Student: The target is a cytochrome c domain-containing protein.

Target sequence: MKRILILSALALAAGSSMATVDEAMTKAGCMACHAKDKKVVGPAFKDIAAKYKGDKEAPTRLAEKVRKGGSGVWGPIPMPPNPAEKISDADLKGAVELILKTQ

Starting nanobody sequence: EVQLVESGGGLVQPGGSLTLSCAASGSGFSIYVTAWYRQAPGKKRELVAGIFGAGTIFYMDSVKGRFTISRDNAKNSVYLQMNSLRAEDTAVYYCTAIARRLLTGEVFEYWGQGTLVTVSS

In silico complex, binder last:
Amino acid sequence: MKRILILSALALAAGSSMATVDEAMTKAGCMACHAKDKKVVGPAFKDIAAKYKGDKEAPTRLAEKVRKGGSGVWGPIPMPPNPAEKISDADLKGAVELILKTQ
Amino acid sequence: EVQLVESGGGLVQPGGSLTLSCAASGSGFSIYVTAWYRQAPGKKRELVAGIFGAGTIFYMDSVKGRFTISRDNAKNSVYLQMNSLRAEDTAVYYCTAIARRLLTGEVFEYWGQGTLVTVSS
Repeated sequence: MKRILILSALALAAGSSMATVDEAMTKAGCMACHAKDKKVVGPAFKDIAAKYKGDKEAPTRLAEKVRKGGSGVWGPIPMPPNPAEKISDADLKGAVELILKTQ
Repeated sequence: EVQLVESGGGLVQPGGSLTLSCAASGSGFSIYVTAWYRQAPGKKRELVAGIFGAGTIFYMDSVKGRFTISRDNAKNSVYLQMNSLRAEDTAVYYCTAIARRLLTGEVFEYWGQGTLVTVSS
């Protein structure tokens, strides 16, 4: 009775978050400065993924950097802050995870 | 091809004001960001302020509150209003743009010739 109910809920939640994350990133304006495979104003998502490959703390640090904005790692032009009204905490976490999987 | 021409530099006393302008010309491109850099004698070139194509403006801490960016889309121009000028603001000021060529999608960084600002007592 108690052994099977937990596994079913996790599988369904993961699938729908990915499609919503792409829409949230577009609505927040990420693609005005980023692309998957080439630098625009900011780094390509594939370059971000490559830089932080294997870094278990990167998702947390990158989420904070997206929220707060800033410069330095990729050049002097800052990324503008992205407050919660632009992108929710859940969508931001999903966006960072999606970026870090970019090949 | 994008061409950037700066103007408005000159000699000014401390506490004074100048307005720099950056006129962009050419066709077949979309500008992602227009930015001002400066280079003082013997120093590395540094970012000052800029405006993204969507209109978001940023300032470096050293100029925040004293410098103001504005844009006139009809004239394809960006302006840097510099108030409360100090000796450390003395530099050659460069207008820059990061732009995409519409035909190829290639992204390039463009620079103007520079305009000299001298703040002397």

All structures and binding effects discussed here are computed, not measured.

What does Phe52Asn/Phe58Tyr do to the nanobody?

Tutor: That mutant ranks far lower than the start, which remains the parent sequence. Both phenylalanines sit in the binder's CDR2 loop, Phe52 against the target's Cys33, Ile77 and Pro80, and Phe58 against its Ile77 and Pro78. The mutant has no reliable predicted placement, perhaps because more polar side chains suit this nonpolar patch poorly.

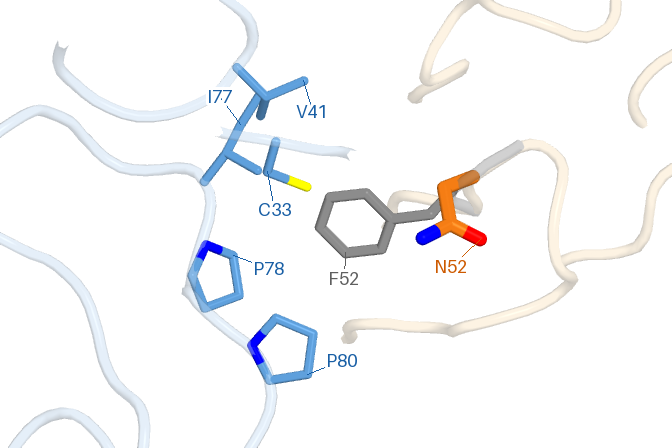
Phe52Asn is overlaid on the parent pose, with the old side chain gray, the new one orange, and target residues including Cys33, Ile77 and Pro80 blue. Dashes in these pictures mark polar contacts in a single prediction; only those that persist from model to model count as bonds in the text.

Student: What about Phe58Leu/Ile98Phe?

Tutor: It is much less likely to bind, by the model. The binder loses the ring beside target Ile77 and Pro78 and gains one in CDR3, where Ile98 only grazes target Val40 and Ile77. With no dependable complex to inspect, either substitution could be responsible.

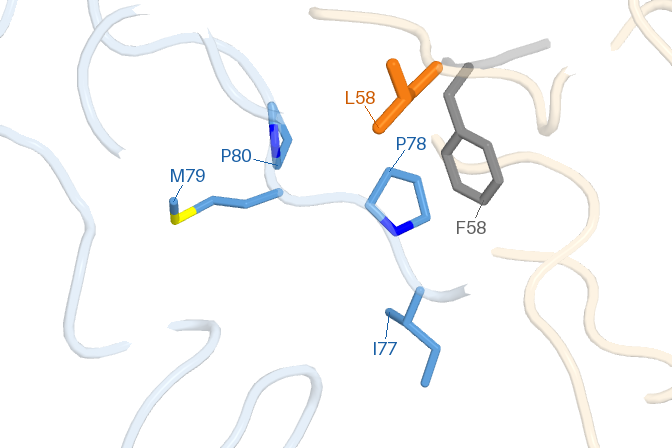
Phe58Leu is shown beside target Ile77, Pro78 and Pro80.

Student: And Phe52Tyr/Phe58Arg?

Tutor: This ranks far below the parent sequence. It brings a hydroxyl and a positive charge to the two positions flanking target Ile77. Burying such groups without partners is usually costly, though the predicted arrangement is too uncertain to show that happening here.

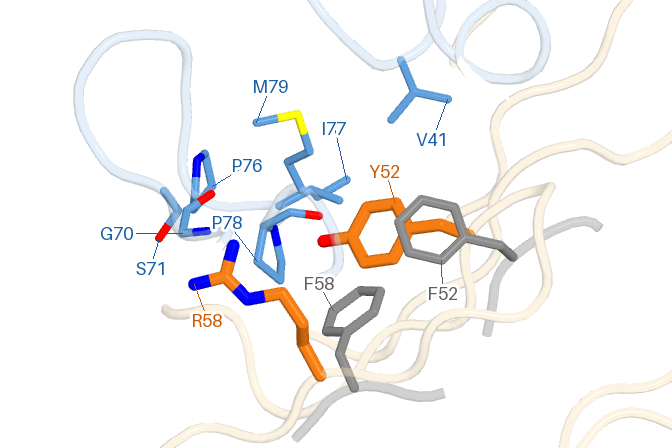
Phe52Tyr/Phe58Arg is overlaid on the parent pose near target Val41, Ile77 and Pro78.

Student: How does Phe58Ile/Ile98Met fare?

Tutor: Much lower in the ranking, with no trustworthy binding position. Isoleucine replaces the flat ring lying against target Ile77 and Pro78, while methionine lengthens the side chain near target Val40. Both are hydrophobic, which suggests that shape matters as well as greasiness.

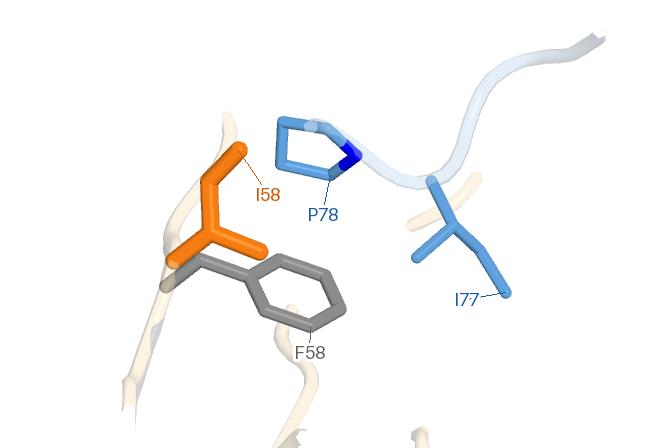
Phe58Ile is superimposed on the parent pose beside target Ile77 and Pro78.

Student: What happens with Phe58Met/Gly105Asp?

Tutor: By the model, binding becomes far less likely. Besides removing the Phe58 ring, this alters CDR3's Gly105, whose backbone hydrogen-bonds to target Lys38. An aspartate might pair with a lysine, but it also restricts a backbone that glycine leaves flexible. The mutant's own contacts are unresolved.

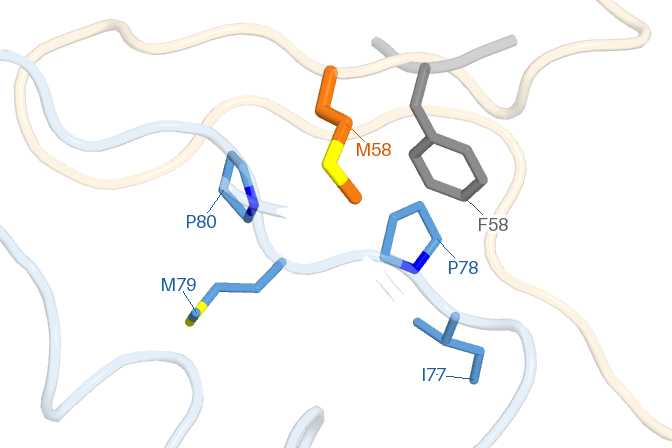
Phe58Met appears with target Ile77, Pro78 and Pro80.

Student: And Tyr32Ser/Phe58Ile?

Tutor: It ranks far lower, so the parent sequence is still the start. Tyr32, in the binder's CDR1, rests on target Val40 and Val41. Removing it together with Phe58 plausibly thins the packing on two target loops at once, and no convincing complex emerges.

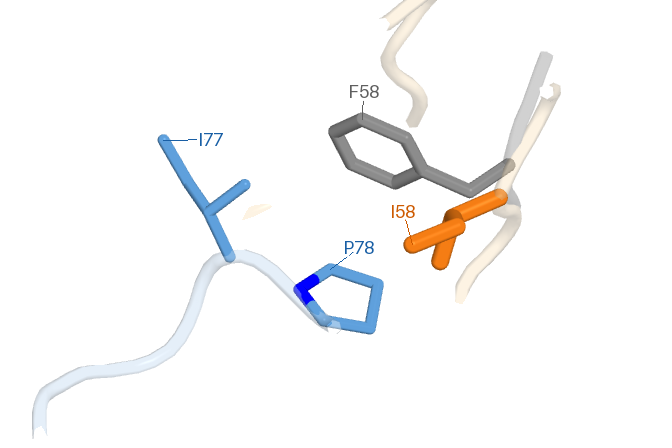
Phe58Ile is laid onto the parent pose next to target Ile77 and Pro78.

Student: What does Val33Leu/Thr56Asp do?

Tutor: This mutant ranks higher and becomes the parent sequence. In CDR1, Val33 touches target Val41, whereas the longer Leu33 reaches both Val41 and Ile77, linking the two target loops. In CDR2, Asp56 lies against target Pro80 just as threonine does. The binder's Ile98 also gains contact with target Val41. Leucine's reach is an appealing explanation, but the substitutions come together, so neither can take the credit alone.

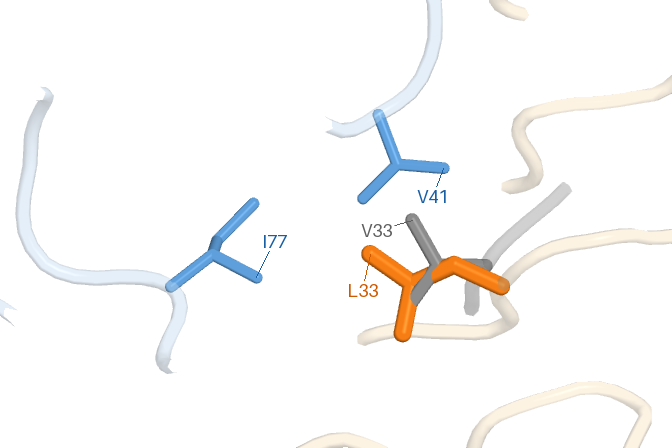
Val33Leu is shown with target Val41 and Ile77.

Student: On that background, what about Phe52Arg/Asp56Tyr?

Tutor: It falls far below the new parent sequence in rank. A charged arginine replaces the ring against target Cys33, Ile77 and Pro80, and a bulky tyrosine replaces the aspartate at that same proline. Charge or crowding could be the trouble, but the binder cannot be placed with confidence.

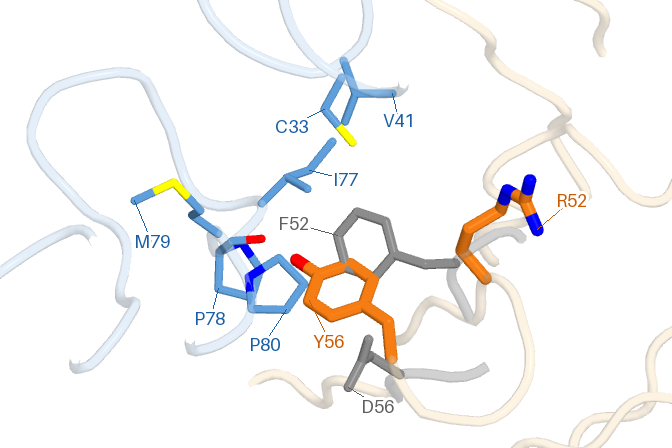
Phe52Arg/Asp56Tyr is overlaid on the parent pose near target Cys33, Ile77 and Pro80.

Student: And Asp56Val/Ile98Met?

Tutor: The model makes it much less likely to bind. In the parent sequence these positions meet target Pro80 and Val41, respectively. Hydrophobic replacements look reasonable for such partners, yet no reliable complex results, and the contacts do not explain why.

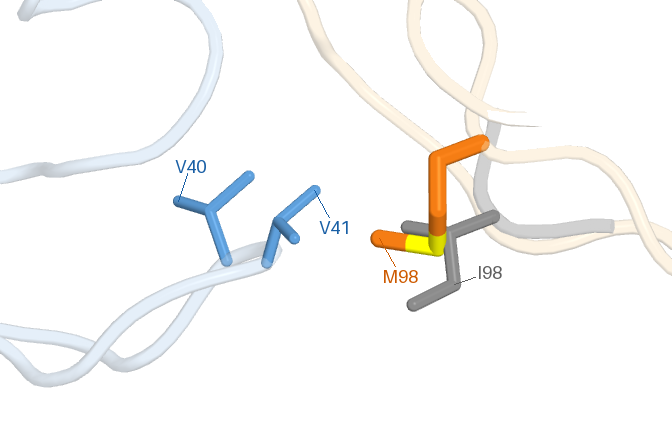
Ile98Met appears beside target Val40 and Val41.

Student: How does Tyr32Trp/Phe52Leu compare?

Tutor: It ranks far lower. The binder's Tyr32 now lies against target Ala32, Val40 and Val41, where tryptophan may be too large. Leucine may also cover target Cys33, Ile77 and Pro80 less well than Phe52. Both ideas are inferences, since the mutant's placement is uncertain.

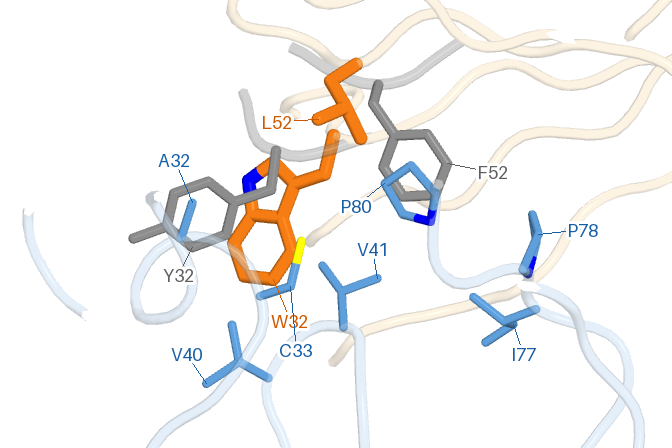
Tyr32Trp/Phe52Leu is shown among target Ala32, Cys33, Val41, Ile77 and Pro80.

Student: What about Phe52Arg/Phe58Trp?

Tutor: Binding is far less likely, by the model, and no clear arrangement emerges. Tryptophan keeps position 58 aromatic for target Ile77 and Pro78, but it is larger, and it arrives with a charge at position 52. We cannot tell whether it would be tolerated alone.

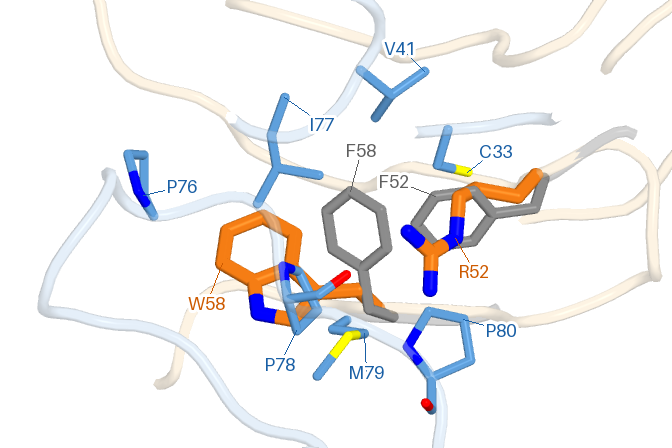
Phe52Arg/Phe58Trp is superimposed on the parent pose by target Cys33, Ile77, Pro78 and Pro80.

Student: And Asp56Ser/Phe58Glu?

Tutor: That mutant ranks much lower, without a dependable pose. It removes the negative charge beside target Pro80 and puts one where Phe58 meets target Ile77 and Pro78. Those nonpolar side chains probably offer a carboxylate little in exchange for the water it would shed.

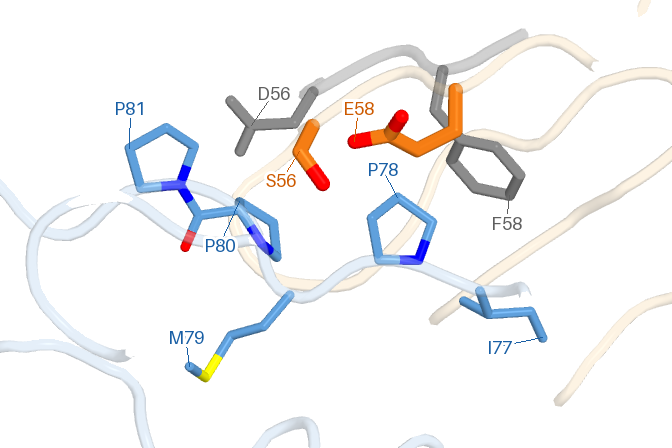
Asp56Ser/Phe58Glu is laid onto the parent pose near target Ile77, Pro78 and Pro80.

Student: What comes of Tyr32Leu/Phe58Ile?

Tutor: It ranks lower, so the parent sequence stays. Leu32 keeps target Val41 but loses the tyrosine's contacts with target Ala32 and Val40. Ile58 keeps target Pro78 but loses Ile77, as does the binder's Phe52. Asp56 gains a salt bridge to target Lys86, which apparently does not make up for the reduced packing.

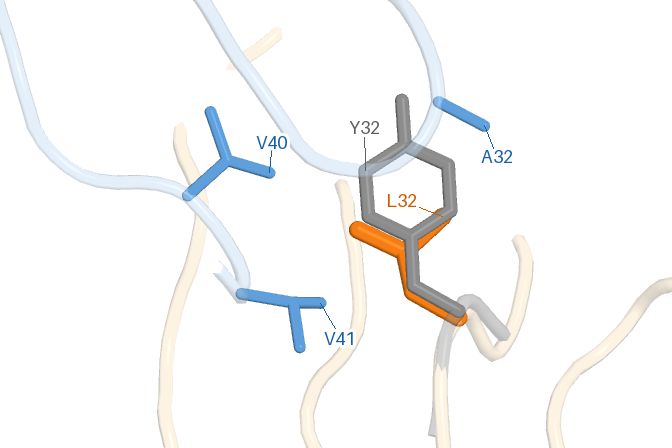
Tyr32Leu is shown with target Ala32, Val40 and Val41.

Student: And Tyr32Trp/Phe58Val?

Tutor: Far less likely to bind, by the model. The side chain facing target Ala32, Val40 and Val41 grows, while the one facing target Ile77 and Pro78 shrinks. That might crowd one patch and leave a gap at the other, though there is no reliable structure to check.

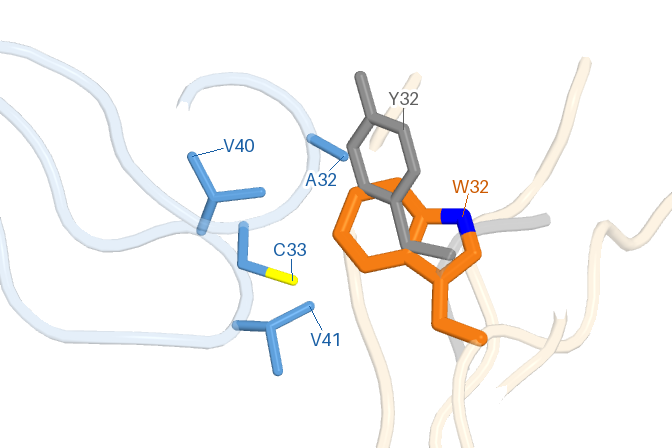
Tyr32Trp appears near target Ala32, Cys33, Val40 and Val41.

Student: How does Tyr32Thr/Ile98Val fare?

Tutor: It ranks far higher, and both substitutions join the parent sequence. Compared with tyrosine, Thr32 keeps target Ala32 and Val41, gives up Val40 and adds Cys33. Val98, although smaller than isoleucine, touches target Val40 as well as Val41. The binder's unchanged Arg100, in CDR3, now rests on target Val40 and hydrogen-bonds to the backbone of target Met31. Compact, branched side chains may let CDR1 and CDR3 settle closer, but their separate contributions are unknown.

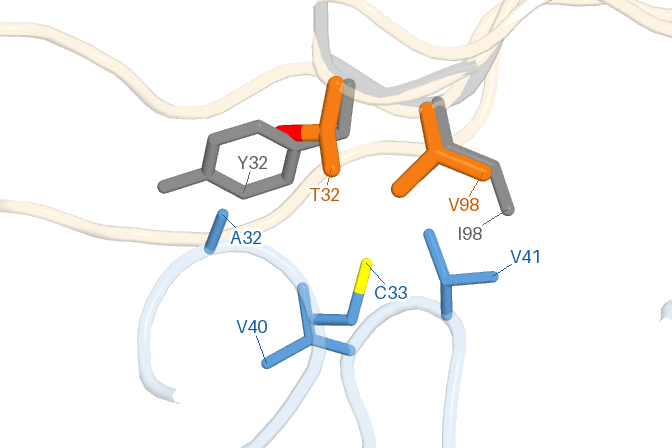
Tyr32Thr/Ile98Val is shown with target Ala32, Cys33, Val40 and Val41.

Student: From there, what does Asp56Leu/Phe58Leu do?

Tutor: The mutant ranks much lower and cannot be positioned reliably. Leucines replace the aspartate at target Pro80 and the ring at target Ile77 and Pro78. Aromatic rings often stack well on proline, so losing that flat face may matter, as may losing the aspartate.

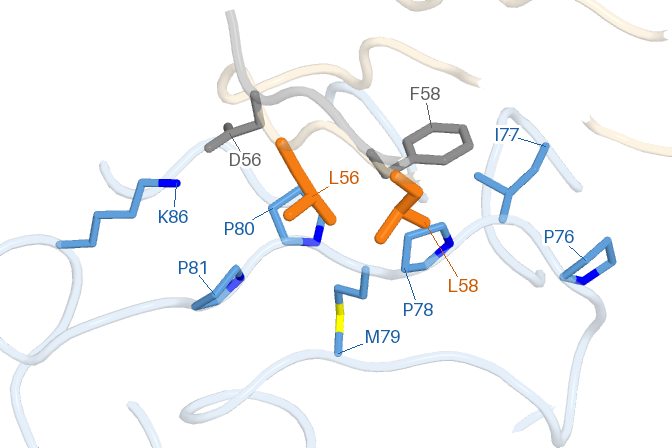
Asp56Leu/Phe58Leu is overlaid on the parent pose near target Ile77, Pro78, Pro80 and Lys86.

Student: What about Thr32Leu/Ala54Gly?

Tutor: It is less likely to bind than the parent sequence, by the model. Leu32 retains target Val41 but not Ala32 or Cys33, and the binder's Val98 and Arg100 both lose target Val40. Position 54, in CDR2, makes no lasting target contact as either residue. The contacts point toward a poorer fit at position 32, although glycine could also loosen CDR2.

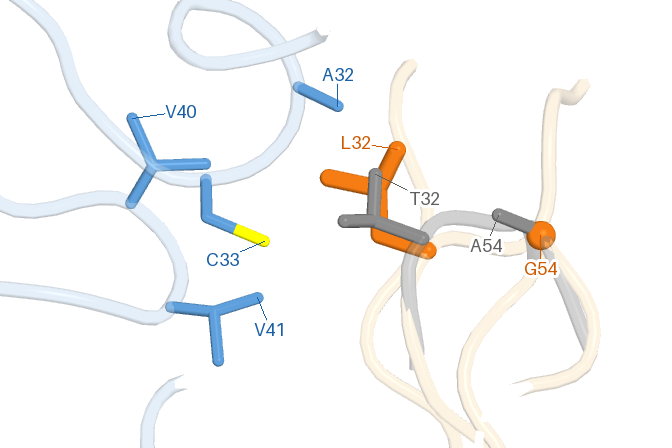
Thr32Leu/Ala54Gly appears with target Ala32, Cys33, Val40 and Val41.

Student: And Leu33Ile/Phe52Asn?

Tutor: Its rank is far lower, with no credible placement. Isoleucine branches earlier than leucine and may not span target Val41 and Ile77 in the same way. Meanwhile, a small polar amide replaces Phe52, which in this parent sequence covers target Cys33 and Pro80.

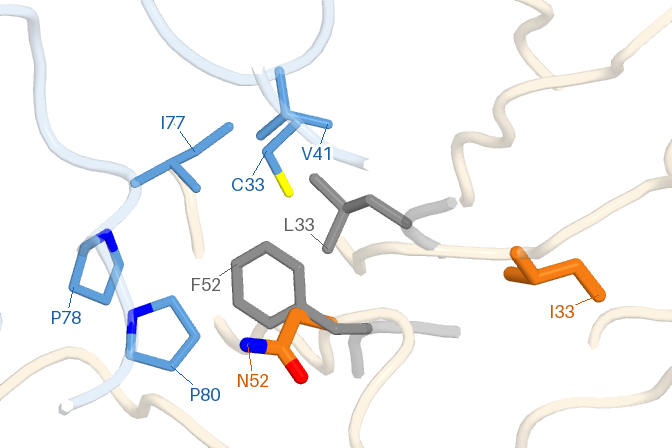
Leu33Ile/Phe52Asn is superimposed on the parent pose near target Cys33, Val41, Ile77 and Pro80.

Student: What happens with Asp56Ile/Arg100Tyr?

Tutor: It ranks lower, leaving the parent sequence unchanged. Ile56 still meets target Pro80, but Tyr100 only brushes target Ala32 and Val40, and the arginine's hydrogen bond to target Met31 is gone. The binder's Thr32 trades its packing against target Ala32 for a hydrogen bond to that residue's backbone. Losing the arginine's contacts is a plausible cause, though position 56 may contribute.

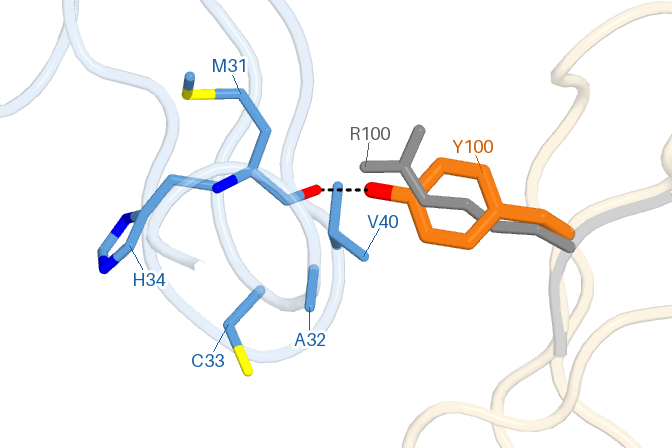
Arg100Tyr is shown beside target Met31, Ala32 and Val40.

Student: Which design ranks highest overall?

Tutor: The one carrying Tyr32Thr/Val33Leu/Thr56Asp/Ile98Val. By the model it is far more likely to bind than the start, and its interface is predicted with confidence.

Its sequence is: EVQLVESGGGLVQPGGSLTLSCAASGSGFSITLTAWYRQAPGKKRELVAGIFGAGDIFYMDSVKGRFTISRDNAKNSVYLQMNSLRAEDTAVYYCTAVARRLLTGEVFEYWGQGTLVTVSS

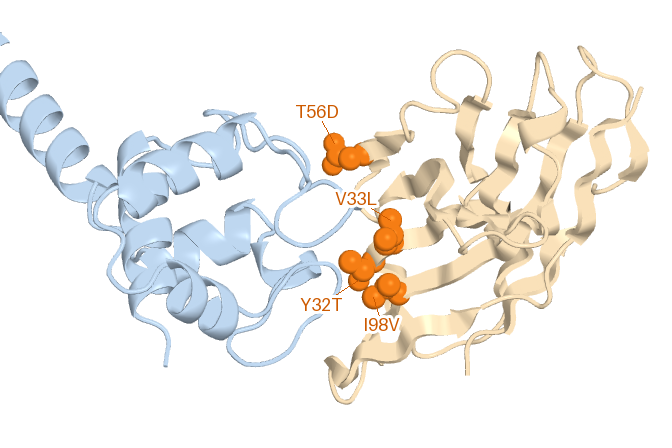
The whole final complex shows the target in pale blue and the binder in pale orange, with side chains that differ from the start as orange spheres.

Student: So what does this target want from a binder?

Tutor: The predictions favor closely fitted, mostly nonpolar packing on two target loops. For the proline-rich loop, they favor the binder's Phe58 against target Ile77 and Pro78, Phe52 against target Pro80 and the nearby helical Cys33, and framework Leu47 against target Pro76 and Ile77. Aspartate is the favored residue at binder position 56, though its contact with target Pro80 does not explain why.

Around target Val40 and Val41, they favor compact side chains, Thr32 and Val98, with CDR3's Val107 also touching target Val40. The binder's Leu33 bridges the two loops, and its long Arg100 supplies a hydrogen bond to the target backbone at Met31.

They argue against replacing either CDR2 phenylalanine, even with another hydrophobic residue, against bulky side chains at positions 32 and 98, and against giving up Arg100. Every mutant carries two substitutions, so these preferences are firmer for the combinations than for any single residue.